Nanobody Edits Against a Putative Phage-Associated Repressor

Target, a putative phage-associated repressor from Mammaliicoccus (possibly one domain of it): MVSENKLSEQISLLRTKNGWTQQKLADELQVSKQSISYWETGRKAPKMKKIEEMAKLFNVSVSYILDGKSNSTYNSTAETIAAHLDGELTEDELQKVLEYVDFIKHQSK
Starting nanobody, the binder: QVQLQESGGGLVQPGGSLRLSCAASGSISSLKLMGWYRQPPGKQREWVATIFRSGSIAYADSVKGRFAISRDNAKNTVYLQMNDLKPEDTAVYYCNAEKDTDESWGQGTQVTVSS

In silico complex, binder last:
């Protein structure tokens, strides 16, 4: 029954457990309410800078926002790569980038 | 707008179990999330558990291993199975749901854990 949450679900979770509306989160991050809505439905992923801002805002790790793993090792390489991508990614696209980086790093022989 | 009705609260001894139900007035399969919150006497409402459309689940640390959230889409109902109940679990329990940007709350059901 325990499962990892995806980025869109982690954003919704952190916002709602703090009792915040989407408008309140938008105000705190200085983005539109529409941006929050896109992030929470997975239609668009936030830029890595906004994920870092949310980590500070909610006092959690970036890894916890990205996939819900408590005490997950911070993966600065994946964040650096994602930050340089042109345009906005969907949630699925961002997840694939992060998984690919993780896969490469764990190909030890 | 989805209407939510909680049931299943009551008085239980420490170590006992209780199952809360949250019936929705419409389909829950399209809701972004549903969850449980509680408000202990004299305290602020606090988050307990969430279940997402995908079936992903998250719990507050204080209830992990003791509480289980689940849903039955055919009955449009979300459940909270509460085991190994403790006096600090005493609270009014609220069901919550979000669809897109809209939020819905139930009326709450009282859970009291005492000797």
């Amino acid at each position: 029954m325990v499962s990892e949450n995806k980025l869109s679900e982690q954003i919704s979770l952190l916002r709602t457990k703090n009792g915040w509306t989407q408008q309140k989160l938008a105000d705190e991050l200085q983005v539109s309410k529409q941006s929050i809505s896109y992030w929470e439905t997975g239609r668009k992923a936030p830029k890595m800078k906004k994920i870092e801002e949310m980590a500070k805002l909610f006092n959690v790790s970036v890894s916890y926002i990205l996939d819900g793993k408590s005490n997950s090792t911070y993966n600065s390489t994946a964040e650096t790569i994602a930050a340089h991508l042109d345009g906005e990614l969907t949630e699925d696209e961002l997840q694939k980038v992060l998984e690919y980086v993780d896969f490469i790093k764990h190909q030890s022989k | 707008q989805v209407q939510l009705q909680e049931s299943g609260g009551g008085l239980v001894q420490p170590g006992g179990s209780l199952r809360l139900s949250c019936a929705a007035s419409g389909s829950i399969s399209s809701l972004k999330l549903m969850g449980w919150y509680r408000q202990p006497p004299g305290k602020q409402r606090e988050w307990v558990a969430t279940i997402f459309r995908s079936g992903s689940i998250a719990y507050a640390d204080s209830v992990k291993g003791r509480f289980a959230i689940s849903r039955d889409n055919a009955k449009n109902t979300v459940y909270l199975q509460m085991n190994d109940l403790k006096p600090e679990d005493t609270a009014v329990y609220y069901c919550n749901a979000e669809k897109d940007t809209d939020e819905s709350w139930g009326q709450g059901t009282q859970v009291t854990v005492s000797s």

All structures and effects described here are computed by a prediction model, and none has been confirmed by experiment.

Variant 1. L33S + S56Y changes one residue in CDR1 and one in CDR2 of the starting design, which serves as the first reference. The variant ranks lower, so the reference stays as it is. In the reference, binder Leu33 makes only slight contact with target Ser12 and Thr16, while binder Ser56 hydrogen-bonds to target Glu9. With Ser33 and Tyr56 in place, the model gives no reliable pose, so no new contacts can be read. One possible reason is size: tyrosine is far bulkier than the serine it replaces beside Glu9.

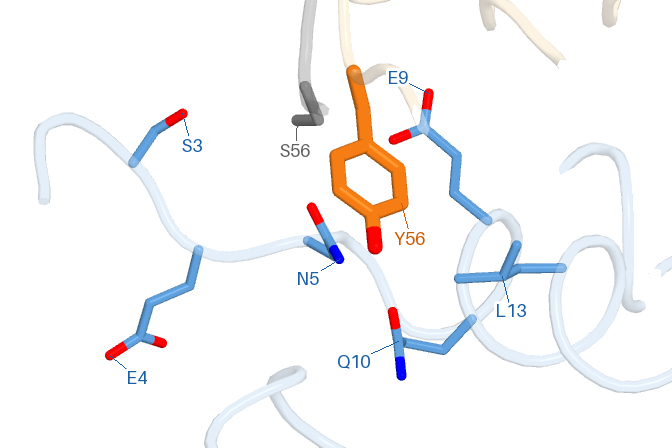
Close-up of S56Y near target residues including Asn5, Glu9 and Leu13, with the old side chain in gray, the new one in orange and the target's residues in blue. Throughout, dashed lines are the polar contacts of just the one model drawn; only those that persist from model to model count as bonds in the text.

Variant 2. F52K + S54Y alters two CDR2 positions. Computed binding goes down by a large margin, and neither edit is kept. Binder Phe52 packs against target Glu9 and Leu13 in the reference, and binder Ser54 hydrogen-bonds to Glu9. Neither contact can be traced in the variant, whose pose is unreliable. Lysine could in principle attract Glu9, but its charged chain is probably a poor substitute for an aromatic ring against the nonpolar Leu13. The two edits came together, so their shares of the loss are unknown.

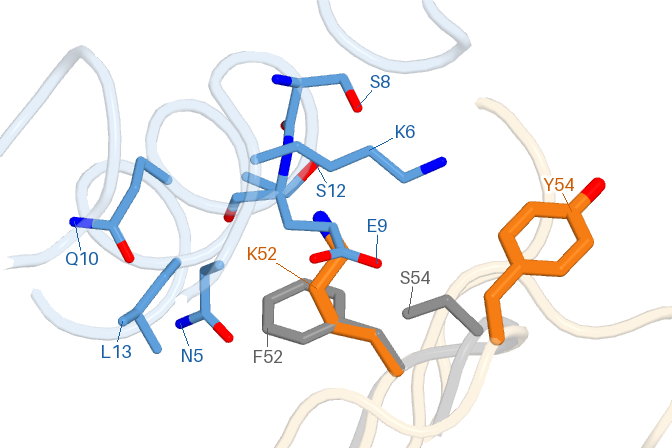
Close-up of F52K + S54Y, laid onto the earlier design's pose, near target residues including Glu9, Ser12 and Leu13.

Variant 3. G55I + S56K again falls in CDR2, at neighboring positions. This pair is expected to hurt binding badly, and the reference is unchanged. Binder Gly55 has no steady contact with the target, and binder Ser56 holds its hydrogen bond to target Glu9. After the edits the model finds no pose it can trust. A lysine near Glu9 looks favorable by charge alone, so the contacts do not explain the result; the bulk that isoleucine brings to a glycine position may be part of it.

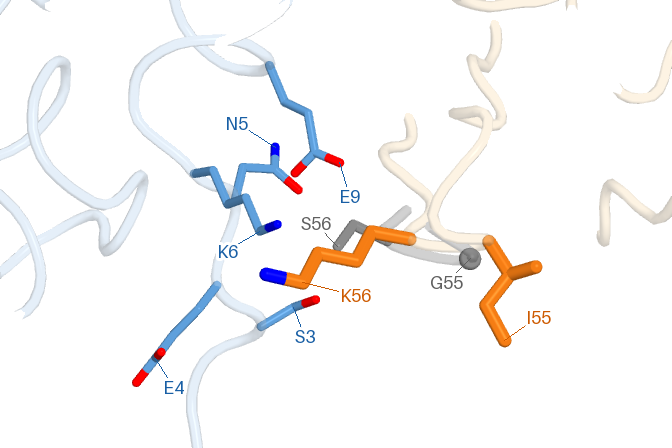
Close-up of G55I + S56K near target residues including Glu4, Asn5 and Glu9.

Variant 4. F52W + S56Y places two large aromatic residues in CDR2. The variant ranks far lower than the reference, which therefore carries on. Binder Phe52 starts out packed on target Glu9 and Leu13, with binder Ser56 hydrogen-bonded to Glu9. The variant's pose is too uncertain to show what Trp52 and Tyr56 do instead. Two bulky rings in place of one may simply crowd this part of the surface, though the pair alone cannot show which ring matters.

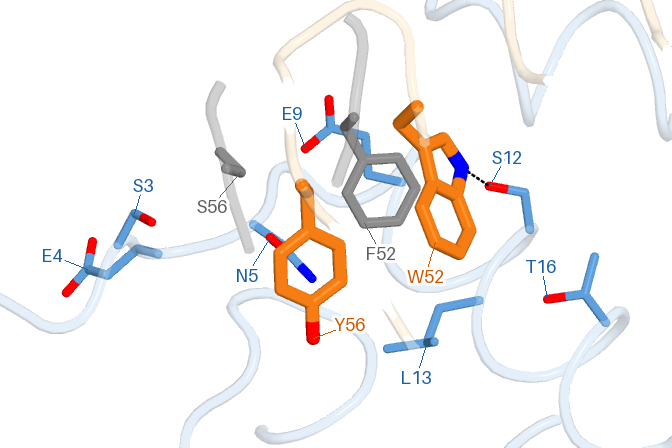
Close-up of F52W + S56Y near target residues including Glu9, Ser12 and Leu13.

Variant 5. F52T + T101Q combines a CDR2 edit with one in CDR3. Computed binding drops sharply, and both edits are set aside. In the reference, binder Phe52 covers target Glu9 and Leu13, while binder Thr101 packs on target Lys33. The variant yields no dependable pose. Threonine is smaller than phenylalanine and has no ring, so it likely offers Leu13 much less nonpolar surface. What Gln101 contributes cannot be separated out.

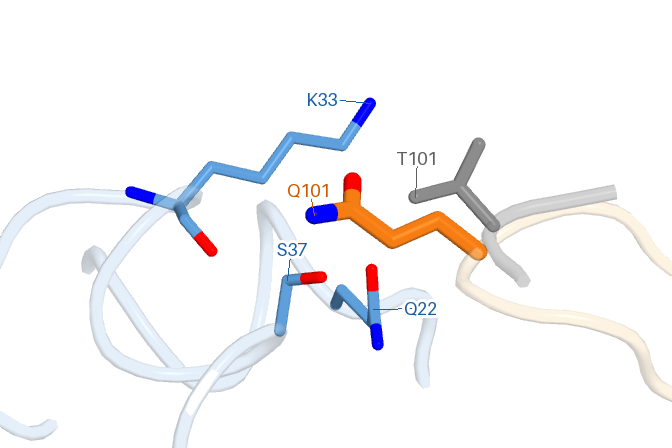
Close-up of T101Q, laid onto the earlier design's pose, near target Gln22, Lys33 and Ser37.

Variant 6. F52Y + G55F keeps an aromatic ring at position 52 and adds another at position 55. It ranks far below the reference, which is retained. Before the edits, binder Phe52 rests on target Glu9 and Leu13, and binder Gly55 touches nothing steadily. Afterward, the predicted pose is not trustworthy. Since Tyr52 remains aromatic, the bulk of Phe55 where there was no side chain is a reasonable suspect, but no variant tests it alone.

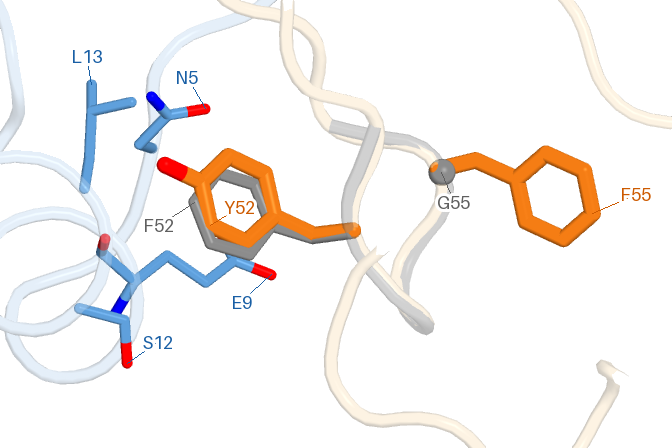
Close-up of F52Y + G55F, laid onto the earlier design's pose, near target Asn5, Glu9, Ser12 and Leu13.

Variant 7. F52W + S56H edits the same two CDR2 positions as variant 4, with histidine rather than tyrosine at 56. Computed binding goes up by a large margin, and this variant becomes the new reference. Binder Trp52 keeps the packing on target Glu9 and Leu13 and adds a hydrogen bond to Ser12. Binder His56 hydrogen-bonds to and packs on both Asn5 and Glu9, where Ser56 had only the hydrogen bond to Glu9. Elsewhere, the backbone of binder Asp100 gains a hydrogen bond to target Ser37, and Thr101 now packs on Gln34. Variant 4 differs only at position 56, so with Trp52 present the model clearly prefers histidine to tyrosine there, perhaps because histidine is smaller yet still polar and aromatic.

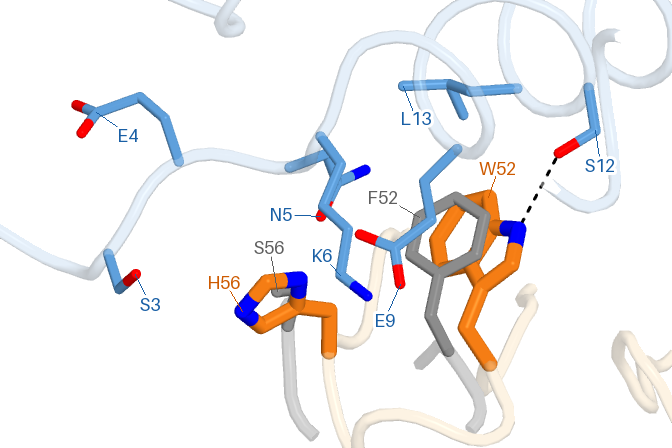
Close-up of F52W + S56H near target residues including Asn5, Glu9, Ser12 and Leu13.

Variant 8. L33E + A58I pairs a CDR1 edit with one at the end of CDR2. The variant is expected to hurt binding severely, and the reference holds. Binder Leu33 only grazes target Ser12, and binder Ala58 packs on Leu13. No reliable pose emerges with Glu33 and Ile58. Isoleucine is nonpolar, as is Leu13, so the negative charge replacing a nonpolar leucine seems the likelier problem, but this remains a guess.

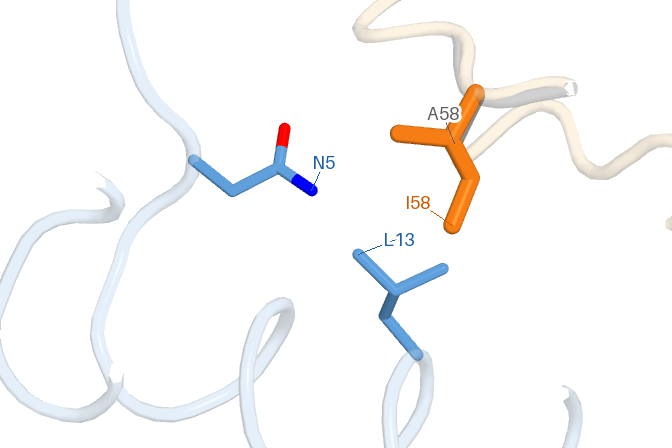
Close-up of A58I, laid onto the earlier design's pose, near target Asn5 and Leu13.

Variant 9. T50S + E98N touches CDR2 and CDR3. It ranks far lower, and neither edit goes forward. In the reference, binder Thr50 has little contact with target Thr16. Binder Glu98 forms a salt bridge with target Arg15, although it also sits near the like-charged Glu40. The variant's pose cannot be relied on. Asparagine carries no charge, so losing the attraction to Arg15 is a plausible cause.

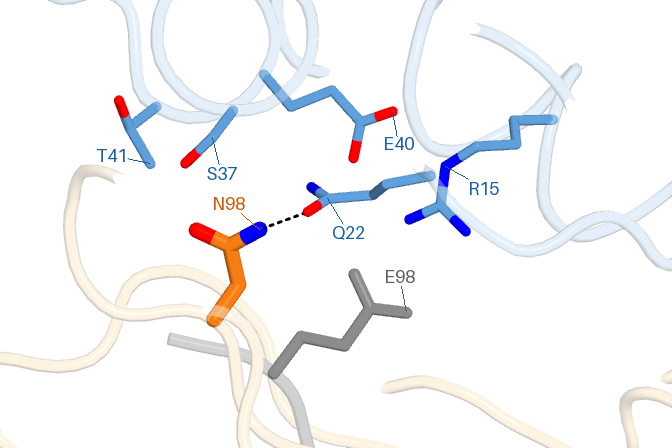
Close-up of E98N near target residues including Arg15, Ser37 and Glu40.

Variant 10. A58K + D100E introduces a positive charge in CDR2 and lengthens an acidic side chain in CDR3. The variant ranks higher and becomes the reference. Binder Lys58 still packs on target Leu13, now also packs on Asn5, and forms a salt bridge with Glu4. Binder Glu100 repeats the contacts of Asp100: a salt bridge with target Arg43 and backbone hydrogen bonds to Gln22 and Ser37. Trp52 also gains packing on Asn5 and His56 on Ser3, while Thr101 loses Gln34. The new attraction between Lys58 and Glu4 may account for much of the gain, though the edits were not tested separately.

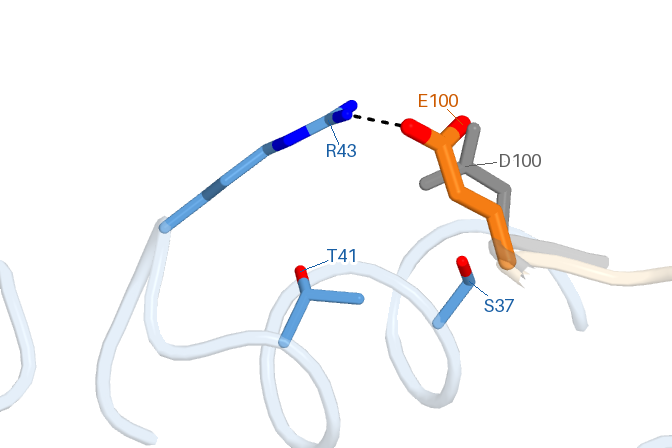
Close-up of D100E near target Ser37, Thr41 and Arg43.

Variant 11. K32H + T50A removes a lysine from CDR1 and a hydroxyl group from CDR2. Computed binding goes up again, and both edits are carried into the new reference. Binder Lys32 had a salt bridge with target Glu40 but also lay close to the like-charged Arg15; His32 instead packs on Thr41. Position 50 has no steady contact before or after. Binder Trp47 gains packing on target Thr16, while the Glu100 backbone loses its hydrogen bond to Ser37. Relief from the repulsion near Arg15 may outweigh the lost salt bridge, but the contacts do not settle the matter.

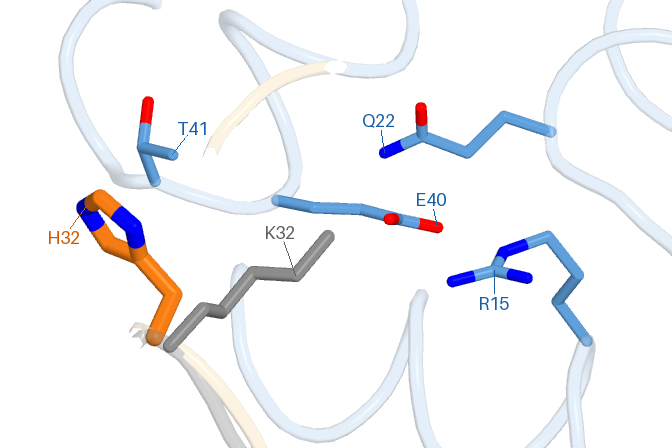
Close-up of K32H near target Arg15, Gln22, Glu40 and Thr41.

Variant 12. W52F + H56S restores the starting residues at both CDR2 positions, within the improved background. It ranks far lower, so Trp52 and His56 stay. Here the pose can be read. Binder Phe52 packs on target Glu9, Ser12 and Leu13 but lacks the hydrogen bond to Ser12, and Ser56 hardly reaches Glu9. Other contacts fade too: Trp47 no longer packs on Thr16, and Lys58 loses both its salt bridge with Glu4 and its packing on Asn5. The smaller, less versatile side chains probably hold this edge less well, with the blame shared between the two edits.

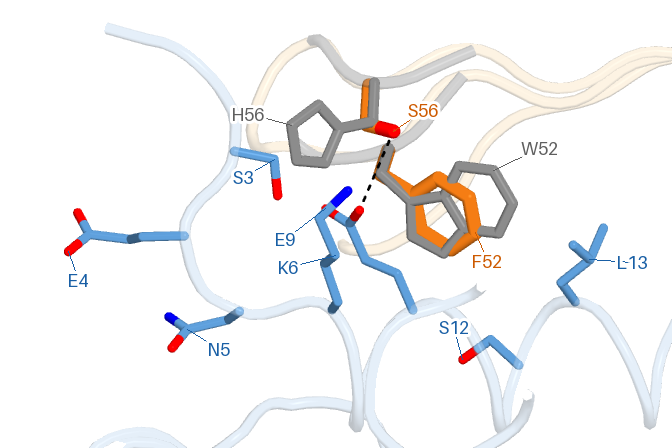
Close-up of W52F + H56S near target residues including Glu4, Asn5, Glu9 and Ser12.

Variant 13. W52N + T101H edits CDR2 and CDR3 together. A large fall in computed binding follows, and the reference is kept. Binder Trp52 packs on target Glu9 and Leu13 and hydrogen-bonds to Ser12; binder Thr101 packs on Lys33. With the edits, no confident arrangement is found. Asparagine is small and polar, so it likely cannot replace the broad ring surface of tryptophan. The effect of His101 remains open.

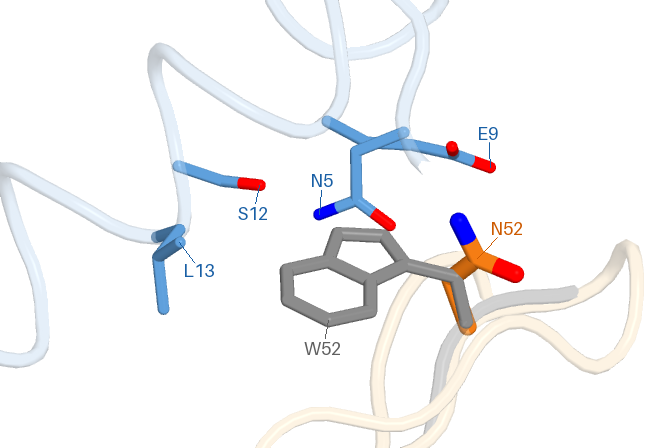
Close-up of W52N, laid onto the earlier design's pose, near target Asn5, Glu9, Ser12 and Leu13.

Variant 14. W52Y + H56Y puts tyrosine at both key CDR2 positions. The variant ranks far lower, and the reference stands. At the outset, binder Trp52 engages target Glu9, Ser12 and Leu13, while His56 packs on Asn5 and Glu9 and hydrogen-bonds to Glu9. The model offers no pose firm enough to show the tyrosines' contacts. Both replacements are aromatic and polar, so those traits alone do not seem sufficient; the larger size of tyrosine at 56 may again be unfavorable.

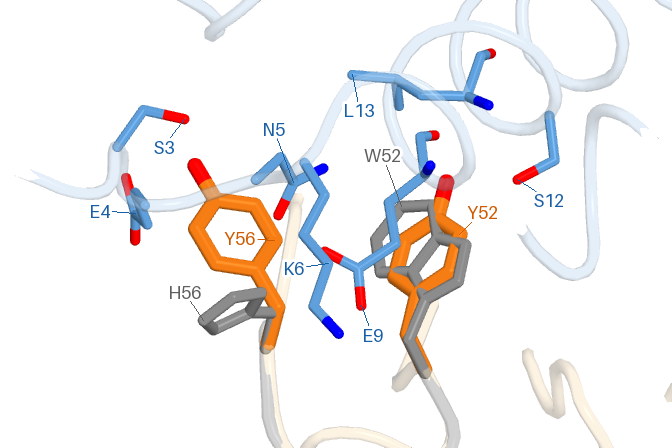
Close-up of W52Y + H56Y, laid onto the earlier design's pose, near target residues including Asn5, Glu9, Ser12 and Leu13.

Variant 15. W52I + H56N replaces both CDR2 rings with non-aromatic side chains. This is expected to hurt binding greatly, and neither edit is adopted. The contacts at stake are those of binder Trp52 with target Glu9, Ser12 and Leu13, and of His56 with Asn5 and Glu9. None can be followed into the variant, for want of a reliable pose. Isoleucine is nonpolar but smaller than tryptophan and cannot hydrogen-bond through its side chain, which may be why it falls short.

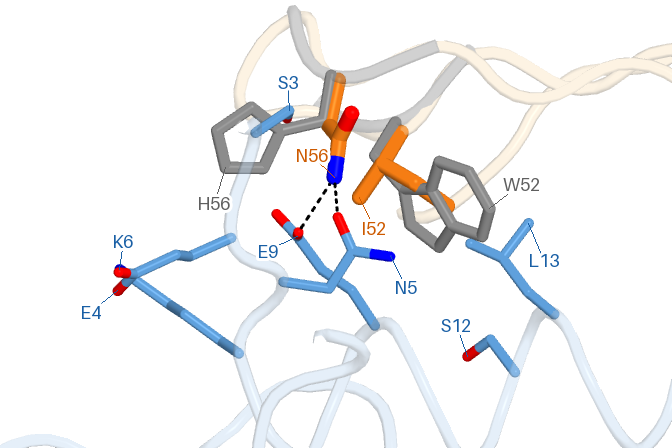
Close-up of W52I + H56N near target residues including Asn5, Glu9, Ser12 and Leu13.

Variant 16. L33F + T101G enlarges a CDR1 side chain and removes one from CDR3. It ranks far below the reference, which does not change. Binder Leu33 only lightly meets target Ser12 and Thr16, and binder Thr101 packs on Lys33. The variant has no trustworthy pose. Glycine has no side chain to lay against Lys33, a likely loss, while the added size of Phe33 could also contribute.

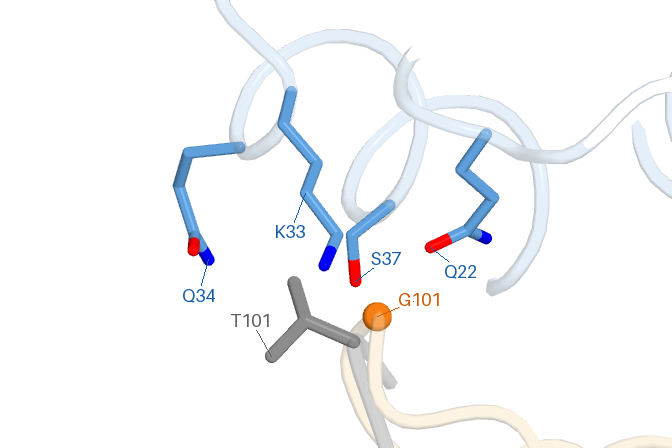
Close-up of T101G near target Gln22, Lys33, Gln34 and Ser37.

Variant 17. L33N + T101Q revisits the same two positions with polar side chains. Computed binding goes down steeply, and the reference remains in place. Leu33's light contact with target Ser12 and Thr16 and Thr101's packing on Lys33 are the starting point; the variant's pose is again too uncertain to compare. Leu33 touches the target so little that the contacts hardly explain the drop. Exchanging a nonpolar residue for a polar one may matter within the binder itself.

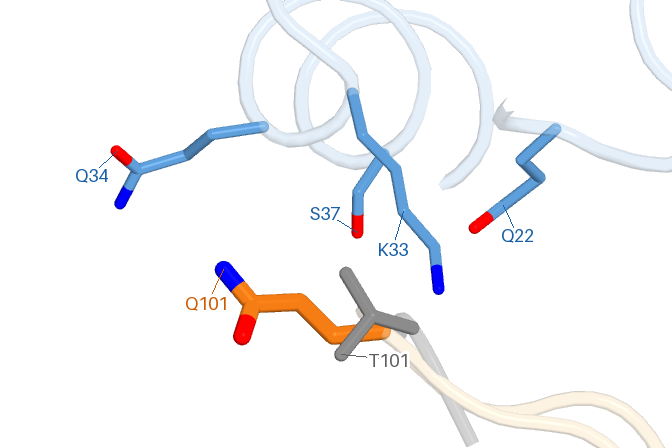
Close-up of T101Q near target Gln22, Lys33, Gln34 and Ser37.

The best design overall is variant 11, which carries K32H, T50A, F52W, S56H, A58K and D100E and ranks far higher than the starting nanobody.

Final nanobody: QVQLQESGGGLVQPGGSLRLSCAASGSISSLHLMGWYRQPPGKQREWVAAIWRSGHIKYADSVKGRFAISRDNAKNTVYLQMNDLKPEDTAVYYCNAEKETDESWGQGTQVTVSS

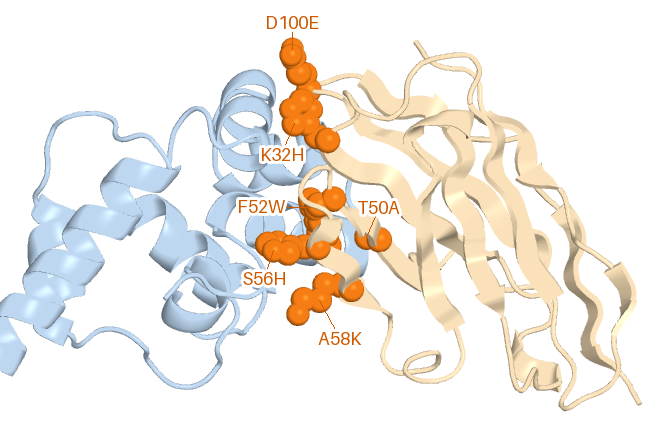
The whole final complex, with the target in pale blue, the binder in pale orange and the side chains that differ from the start as orange spheres.

What this target wants from a binder, as far as the predictions go, is a CDR2 that grips the helix residues Glu9, Ser12 and Leu13 and the nearby loop residues Glu4 and Asn5. At binder position 52 they favor a large aromatic residue that can also hydrogen-bond: tryptophan, in company with His56. Lysine, threonine, asparagine and isoleucine all fare badly there, and so do tyrosine and a return to phenylalanine, though always alongside a second edit. At position 56 they favor histidine; tyrosine fails in every pairing tried, and the comparison with Trp52 held constant is the cleanest lesson here. Lysine at 58 suits the acidic Glu4, and Ser54 is best left to its hydrogen bond with Glu9.

Across the rest of the interface, the predictions favor matching charge: Glu98 facing Arg15, and Glu100 facing Arg43. Histidine at 32 is preferred over lysine near Arg15, with the caveat that T50A arrived with it. Trp47 supports the center by packing on Leu13, Thr16 and Lys17, and Thr101 is worth keeping against Lys33. The predictions advise against bulky side chains at Gly55 and against replacing Leu33, whose every tested substitute does poorly despite its slight contact with the target. Those warnings all come from paired edits, so they are cautions rather than settled rules.